User: The target is a bacterial 4-hydroxybenzoyl-CoA thioesterase, and the site is a stretch of strands with adjoining loops. The binder is a nanobody, and each chain is numbered sequentially, without an antibody scheme.

Target: MKIVHHANYVRYLELARVAWMDEHDRPYRAYVAEGLHFATIRVEVDYRRSAAFDDVLEIATWMEWVRGASLRMSYAIHREGEVLAVAATEHAMVDESGRPRRIPKDRRDALATRALSRRQGA

Starting nanobody: QVQLVESGGGLVQPGGSLRLSCAASRSISDVAYMGWYRQAPGKERESVASHIINSPTYYADSVKGRFTISRDNAKNTVYLQMNSLKPEDTAVYYCTTIDRRTYETSWGQGTQVTVSS

Folding the sequences together gives this model.
């Protein structure tokens, strides 16, 4: 994914996750139509080098693991072969009232085939 | 704590070839980044070739078509094949990796490449 730098990296991570899910899972709006959302519960960013305003950044995105109700995404933000930041986010599935929900089984199973590390459920 | 050791540098005539190796003390199958930088005397260190997880391989414009990065995960080794070498390629070449779980960056000590007639 490519993006022109105008904001902090945390906003870019959300865009990259949604794009990743559109490509490898299903459109995020399909979860919303079922009354489901991925709530962000953890964000990690390791900044290595600054980016200049208007830099075109690339974001490599992958799923680390998926569990019954949560998943972890990882990111590398880079420009011209140089890593500017590495990051991760963790998300829990919730309904419209914020109650915890399991990720639908067919989606968990499909996502698990994409994850780089299969984690045992806790 | 990943140790990276470069080898394969040396003196070569213009138009010649060299293959650099970077032996890692641990598995490289799970890195977020692996790549080669170079630094010529009086110059800034520059990225030459790299592989970032789930991204196309990067090559600097000055080396495209002449250099190829590759790896052998079974040997925990990253390679840089350098063909059609030019005097401008003279530099110390460094291997570097970023662990995708710990974010730890590792650098080798460097190997000198000198292209001279």
């Amino acid at each position: 994914m490519k993006i022109v730098h105008h904001a902090n990296y945390v906003r870019y991570l959300e865009l990259a996750r949604v794009a990743w899910m559109d490509e490898h899972d299903r459109p995020y709006r399909a979860y919303v139509a079922e009354g489901l959302h991925f709530a962000t519960i953890r964000v990690e960013v390791d900044y290595r080098r600054s980016a200049a305003f208007d830099d075109v950044l690339e974001i490599a995105t992958w799923m680390e693991w998926v569990r019954g109700a949560s998943l972890r995404m990882s990111y590398a933000i880079h420009r011209e072969g140089e890593v500017l930041a590495v990051a991760a986010t963790e998300h829990a599935m919730v309904d419209e009232s914020g109650r915890p929900r399991r990720i639908p089984k067919d989606r968990r199973d499909a996502l698990a085939t994409r994850a780089l590390s299969r984690r045992q459920g806790a | 704590q990943v140790q990276l050791v470069e080898s394969g540098g040396g003196l070569v005539q213009p138009g010649g070839s060299l293959r650099l190796s970077c032996a890692a003390s641990r598995s490289i199958s799970d890195v977020a980044y692996m790549g080669w930088y170079r630094q010529a005397p009086g110059k800034e260190r520059e990225s030459v070739a790299s592989h970032i997880i789930n991204s196309p391989t990067y090559y600097a414009d000055s080396v495209k078509g002449r250099f190829t990065i590759s790896r052998d995960n079974a040997k925990n080794t990253v390679y840089l094949q350098m063909n059609s070498l030019k005097p401008e390629d003279t530099a110390v070449y460094y291997c570097t990796t970023i662990d995708r779980r710990t974010y730890e960056t590792s650098w080798g000590q460097g190997t000198q490449v000198t292209v001279s007639s």

How do the two meet?

Expert: All structures and outcomes here are computed, and none has been measured. The binder's CDR1 touches target W62 and V83, CDR2 lies against target T61, W62, H78 and G81, and CDR3 reaches target R48, E64 and V86. Each variant is made from, and compared with, the best design so far, the incumbent.

User: Binder N54, in CDR2, hydrogen-bonds to the backbone of target T61. In the model, does N54H tighten or loosen the complex?

Expert: It loosens the modelled complex, so N54 stays. Histidine rests against target W62 but loses the backbone bond, which is probably worth more than the added packing.

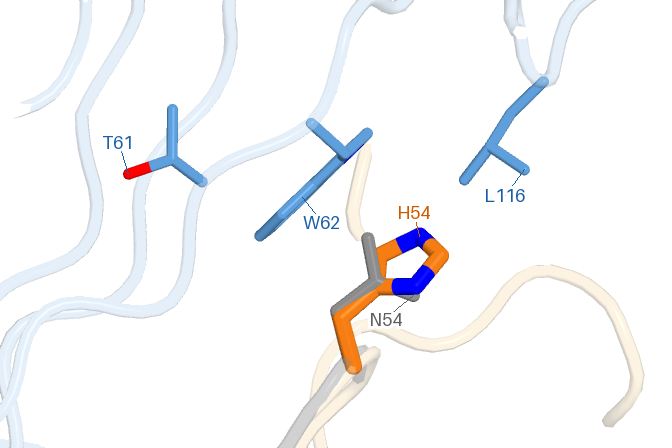
N54H near target T61, W62 and L116, with the old side chain gray, the new one orange and target residues blue. Each close-up shows one of several predicted models, with close polar atoms joined by dashes; the text counts only contacts that most of the models share.

User: Is N54V, replacing the same hydrogen-bonding asparagine, likely to harm binding?

Expert: Yes, likely very harmful. No reliable pose emerges. Valine's side chain cannot hydrogen-bond, and both substitutions suggest that the target backbone needs a polar partner with asparagine's geometry.

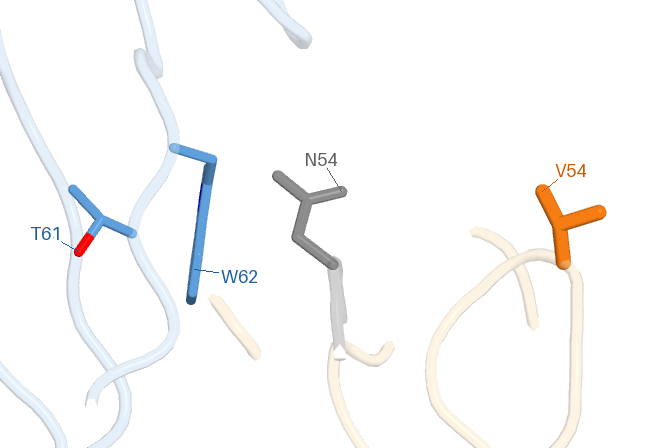
N54V laid onto the earlier design's pose, beside target T61 and W62.

User: Next door, binder S55 hydrogen-bonds to target H78. What's the likely effect of S55K?

Expert: Likely a loss in binding, so the starting design remains the incumbent. Lysine lies against target A60 and H78 without the hydrogen bond. A long, charged side chain may be a poor fit this close to the strands.

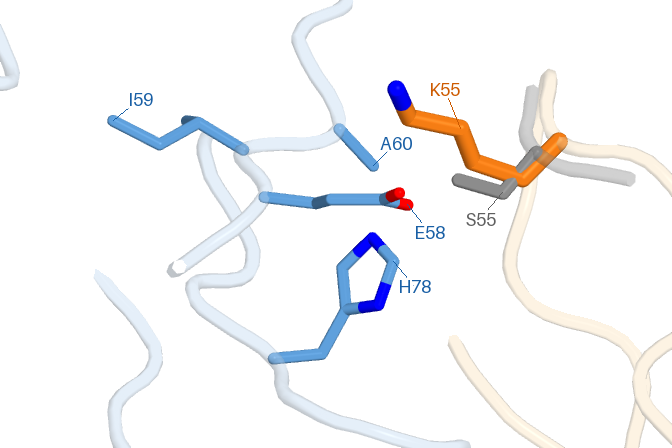
S55K with target E58, I59, A60 and H78.

User: Binder S55 bonds to target H78, while Y103 in CDR3 hydrogen-bonds to target E44, touches D46 and V86, and bonds through its backbone to R48. Does S55T/Y103F improve or worsen binding?

Expert: It greatly improves predicted binding and becomes the incumbent. Binder T55 now touches target A60, and F103 keeps the backbone bond while settling against target V86, A87 and A88. Binder Y58 loses its bond to the target E80 backbone. Dropping the hydroxyl may let the ring favor that nonpolar patch, but the substitutions come together, so neither can take the credit.

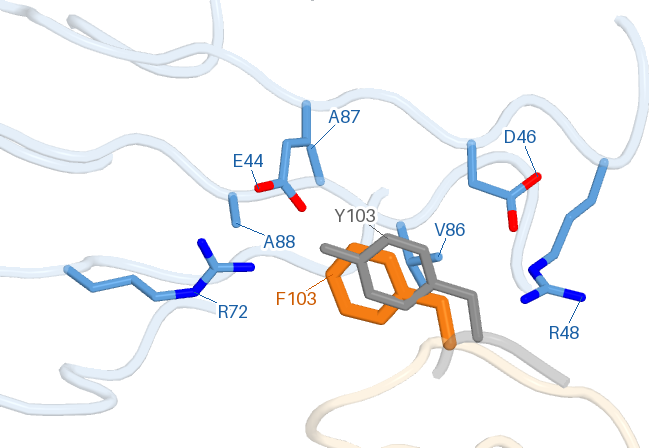
Y103F with target E44, D46, R48, V86, A87 and A88.

User: Binder S29, in CDR1, has no steady target contact. Characterise the binding outcome of S29F.

Expert: Predicted binding is essentially unchanged, and S29 stays. Phenylalanine finds no lasting partner either, which probably explains the tie, although binder Y58 regains its bond to the target E80 backbone.

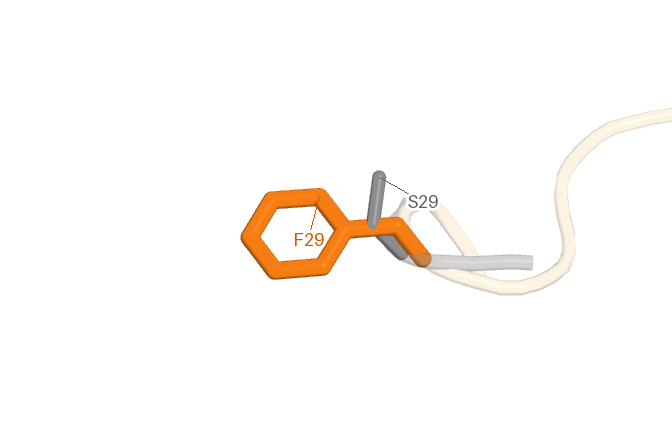
S29F, with no target residue close enough to draw.

User: Binder I53, in CDR2, leans on target W62. Would you be able to tell me whether I53P damages the interface?

Expert: Yes, binding likely suffers badly. The binder cannot be placed with confidence. Proline may both spoil the packing against tryptophan and constrain the loop's backbone.

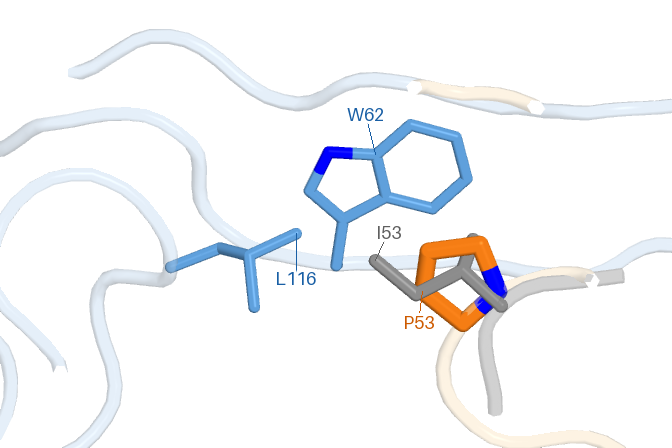
I53P with target W62 and L116.

User: Binder S50, also in CDR2, hydrogen-bonds to the backbone of target G81. Does S50Y tighten or loosen the modelled complex?

Expert: It loosens it greatly, and the prediction settles on no dependable pose. Serine allows a close approach to the target loop, and a tyrosine ring probably needs more room than that leaves.

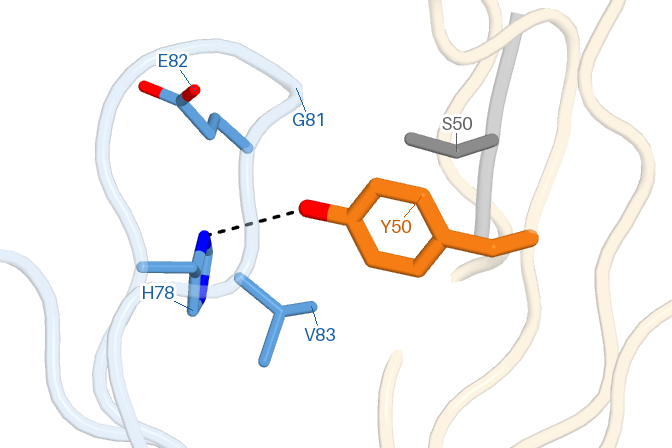
S50Y with target H78, G81, E82 and V83.

User: Binder Y33, in CDR1, sits against target V83. Is Y33K likely to be harmful to binding?

Expert: Yes, likely severely so. With no trustworthy pose, the reason is an inference: a flexible, charged lysine is a poor replacement for a ring covering a nonpolar valine.

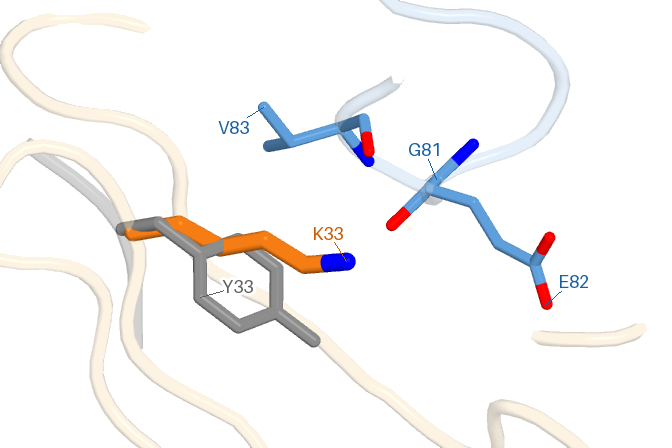
Y33K laid onto the earlier design's pose, near target G81, E82 and V83.

User: Binder S50 bonds to target G81, and I52 in CDR2 touches target H78 and V83. What's the likely effect of S50Y/I52L?

Expert: Likely a large loss in binding. Binder Y50 hydrogen-bonds to target H78 and touches G81, L52 meets target A60, A76 and H78, and binder S47 takes up a bond to the G81 backbone. Unlike S50Y alone, the pair has a defined pose, but accommodating tyrosine may force a poorer fit. New contacts need not mean a better interface.

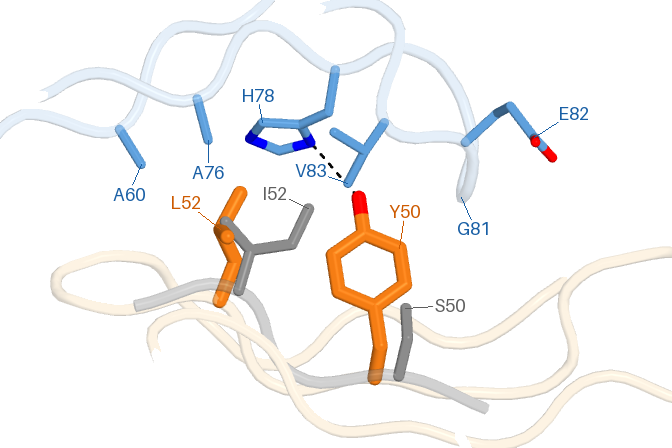
S50Y/I52L with target A60, A76, H78, G81, E82 and V83.

User: Binder Y58, in CDR2, lies over target E80 and G81. Can you tell me whether Y58Q improves or worsens binding?

Expert: It sharply worsens predicted binding. Glutamine hydrogen-bonds to target E58 and the G81 backbone, yet these bonds apparently cannot replace a broad ring covering the loop.

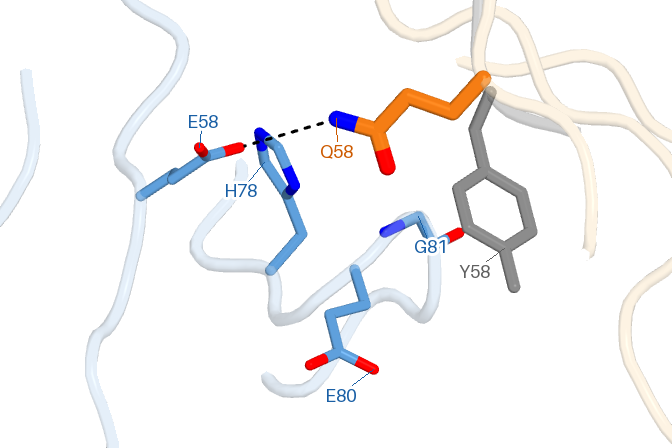
Y58Q with target E58, H78, E80 and G81.

User: Binder Y33 and I52 both touch target V83, and I52 also meets target H78. Characterise the binding outcome of Y33Q/I52K.

Expert: Predicted binding is heavily impaired, with no convincing pose. Surrounding the valine with polar side chains probably undoes a hydrophobic contact, though the two effects cannot be separated.

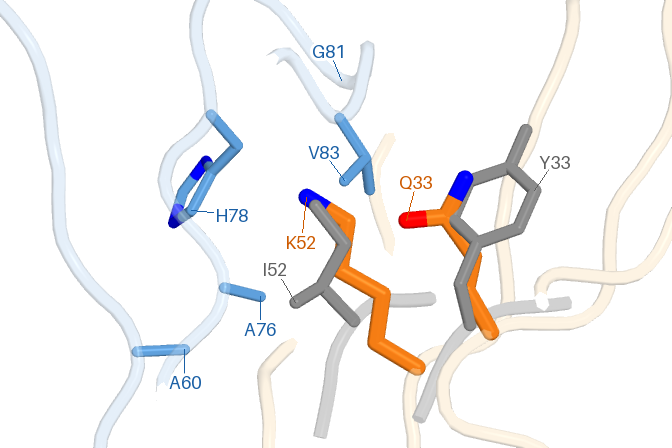
Y33Q/I52K laid onto the earlier design's pose, near target A60, A76, H78, G81 and V83.

User: Back at binder I53, which rests on target W62, does I53G damage the interface?

Expert: Yes, binding likely suffers greatly. Glycine only grazes W62, and binder I52, N54 and T55 lose their respective contacts with target V83, T61 and A60. Together with the proline result, this suggests that isoleucine's packing helps seat the whole CDR2 loop.

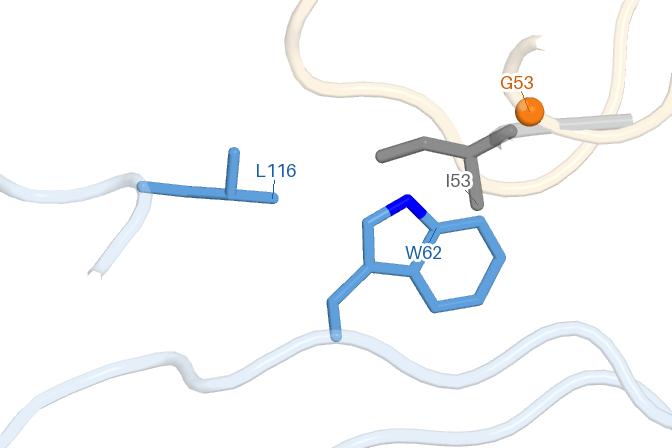
I53G with target W62 and L116.

User: Binder I52 contacts target H78 and V83, while binder E104, in CDR3, has no steady target partner. In the model, does I52W/E104R tighten or loosen the complex?

Expert: It loosens the modelled complex drastically, leaving the pose uncertain. Tryptophan may be too bulky for the space, but the charge reversal could also contribute.

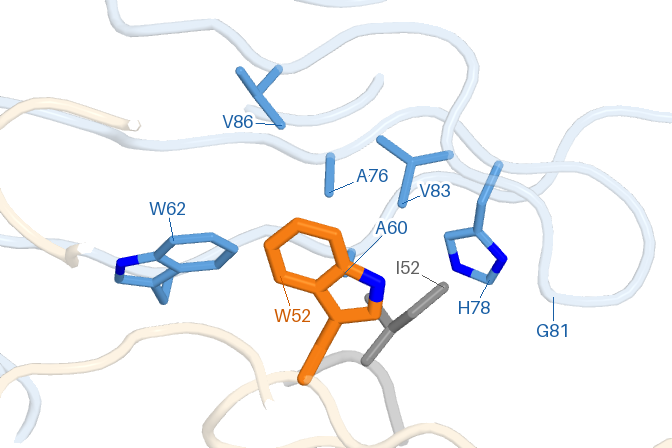
I52W with target A60, W62, A76, H78, G81, V83 and V86.

User: Binder D30, in CDR1, makes no lasting target contact. Is D30H likely to be harmful to binding?

Expert: Yes, likely very harmful, so S55T/Y103F remains the incumbent. Histidine makes no lasting contact either, and binder F103 gains one with target D46. The contacts do not explain this loss.

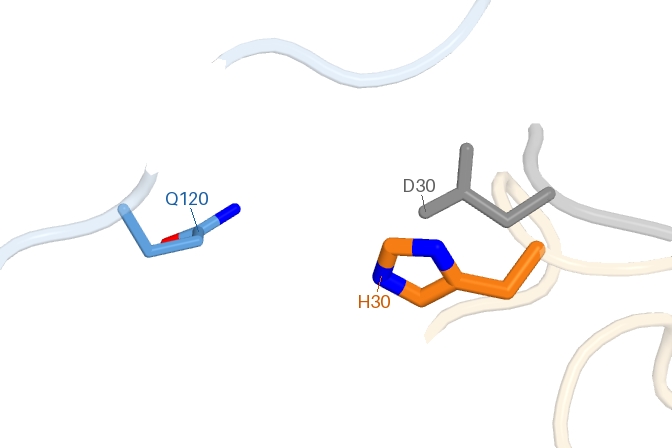
D30H with target Q120.

User: Binder M34, also in CDR1, likewise has no steady target contact. What's the likely effect of M34L?

Expert: Likely a gain in binding, and M34L joins the incumbent. Leucine does not engage the target itself, but binder I52 now touches target G81, and binder Y58 recovers its bond to the target E80 backbone. This position usually faces the nanobody's core, so leucine may adjust how the loops are supported.

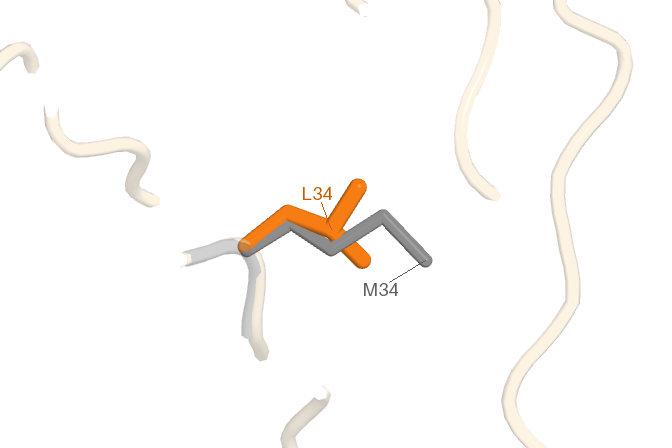
M34L, with no target residue close enough to draw.

User: Binder T105, in CDR3, hydrogen-bonds to target R48. Can you tell me whether T105E improves or worsens binding?

Expert: It improves predicted binding and is carried forward. Glutamate forms salt bridges with target R48 and R49, although binder I98 loses contact with R48. A negative charge plausibly suits these adjacent arginines better than a neutral hydroxyl does.

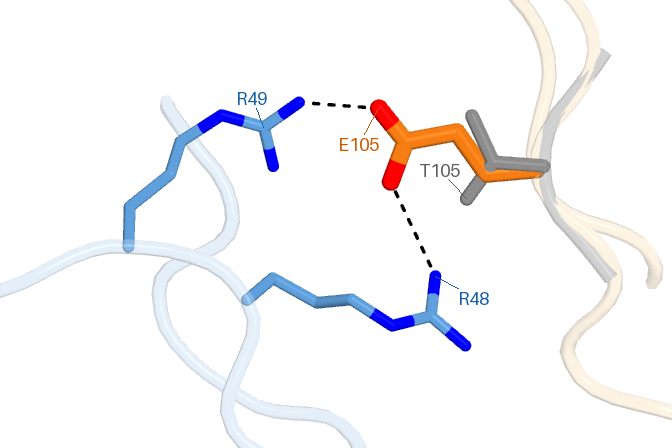
T105E with target R48 and R49.

User: Binder R100, in CDR3, lies against target W62, E64 and L116 and forms a salt bridge with E64. Characterise the binding outcome of R100V.

Expert: Predicted binding is about unchanged, so R100 stays. Valine still touches target W62 and L116. Both it and binder R101 lack the former salt bridges to target E64, but binder D99 gains one with target R119. R101 also meets target L116 and shifts its hydrogen bond with target S117 to that residue's backbone. The retained packing and rearranged neighbors may offset the losses.

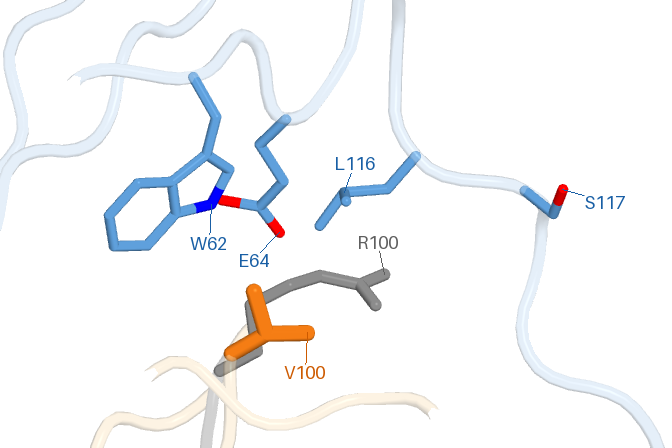
R100V with target W62, E64, L116 and S117.

User: Binder E105 pairs with target R48 and R49. Would you be able to tell me whether E105N damages the interface?

Expert: Yes, binding likely suffers, so E105 stays. Asparagine touches and hydrogen-bonds to target R48, and binder I98 regains its contact there, but the salt bridges vanish. Neutral threonine and asparagine both trail glutamate, which points to charge, perhaps helped by reach.

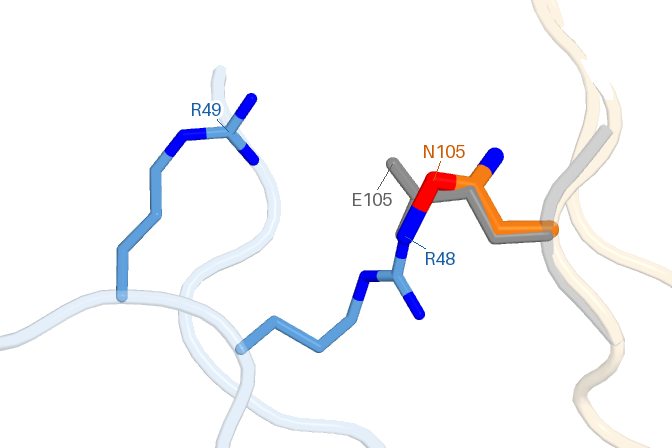
E105N with target R48 and R49.

User: Which design is best overall?

Expert: It is M34L/S55T/Y103F/T105E, which has a confidently modelled interface and is predicted to bind far better than the start.

Final nanobody: QVQLVESGGGLVQPGGSLRLSCAASRSISDVAYLGWYRQAPGKERESVASHIINTPTYYADSVKGRFTISRDNAKNTVYLQMNSLKPEDTAVYYCTTIDRRTFEESWGQGTQVTVSS

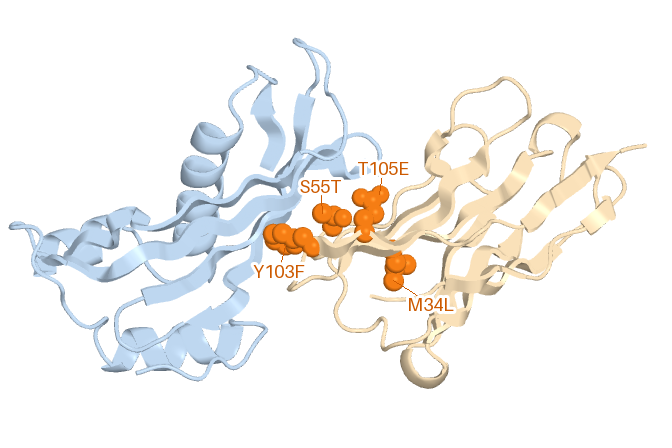
The whole final complex, with the target pale blue, the binder pale orange and side chains that differ from the start as orange spheres.

User: What does this target want from a binder?

Expert: The predictions favor nonpolar packing flanked by well-placed hydrogen bonds. Binder Y33, I52 and I98 gather around target V83, binder I53 rests on target W62, and the ring of binder Y58 covers target E80 and G81. Compact polar side chains, binder S50 and N54, bond to the target backbone at G81 and T61.

In CDR3, they favor glutamate at binder 105, facing target R48 and R49. Phenylalanine at binder 103, over target V86, A87 and A88, is favored jointly with threonine at 55 in CDR2. Binder position 100 accepts arginine or valine, both reaching target W62 and L116, and leucine at binder 34 appears to help indirectly.

The predictions argue against bulk at binder 50, proline or glycine at 53, histidine or valine at 54, lysine at 33 or 55, and giving up the ring at 58 or the charge at 105. They also favor keeping binder I52, though it is only ever replaced alongside another residue, and binder D30, which shows that a position without steady contacts is not necessarily free to change.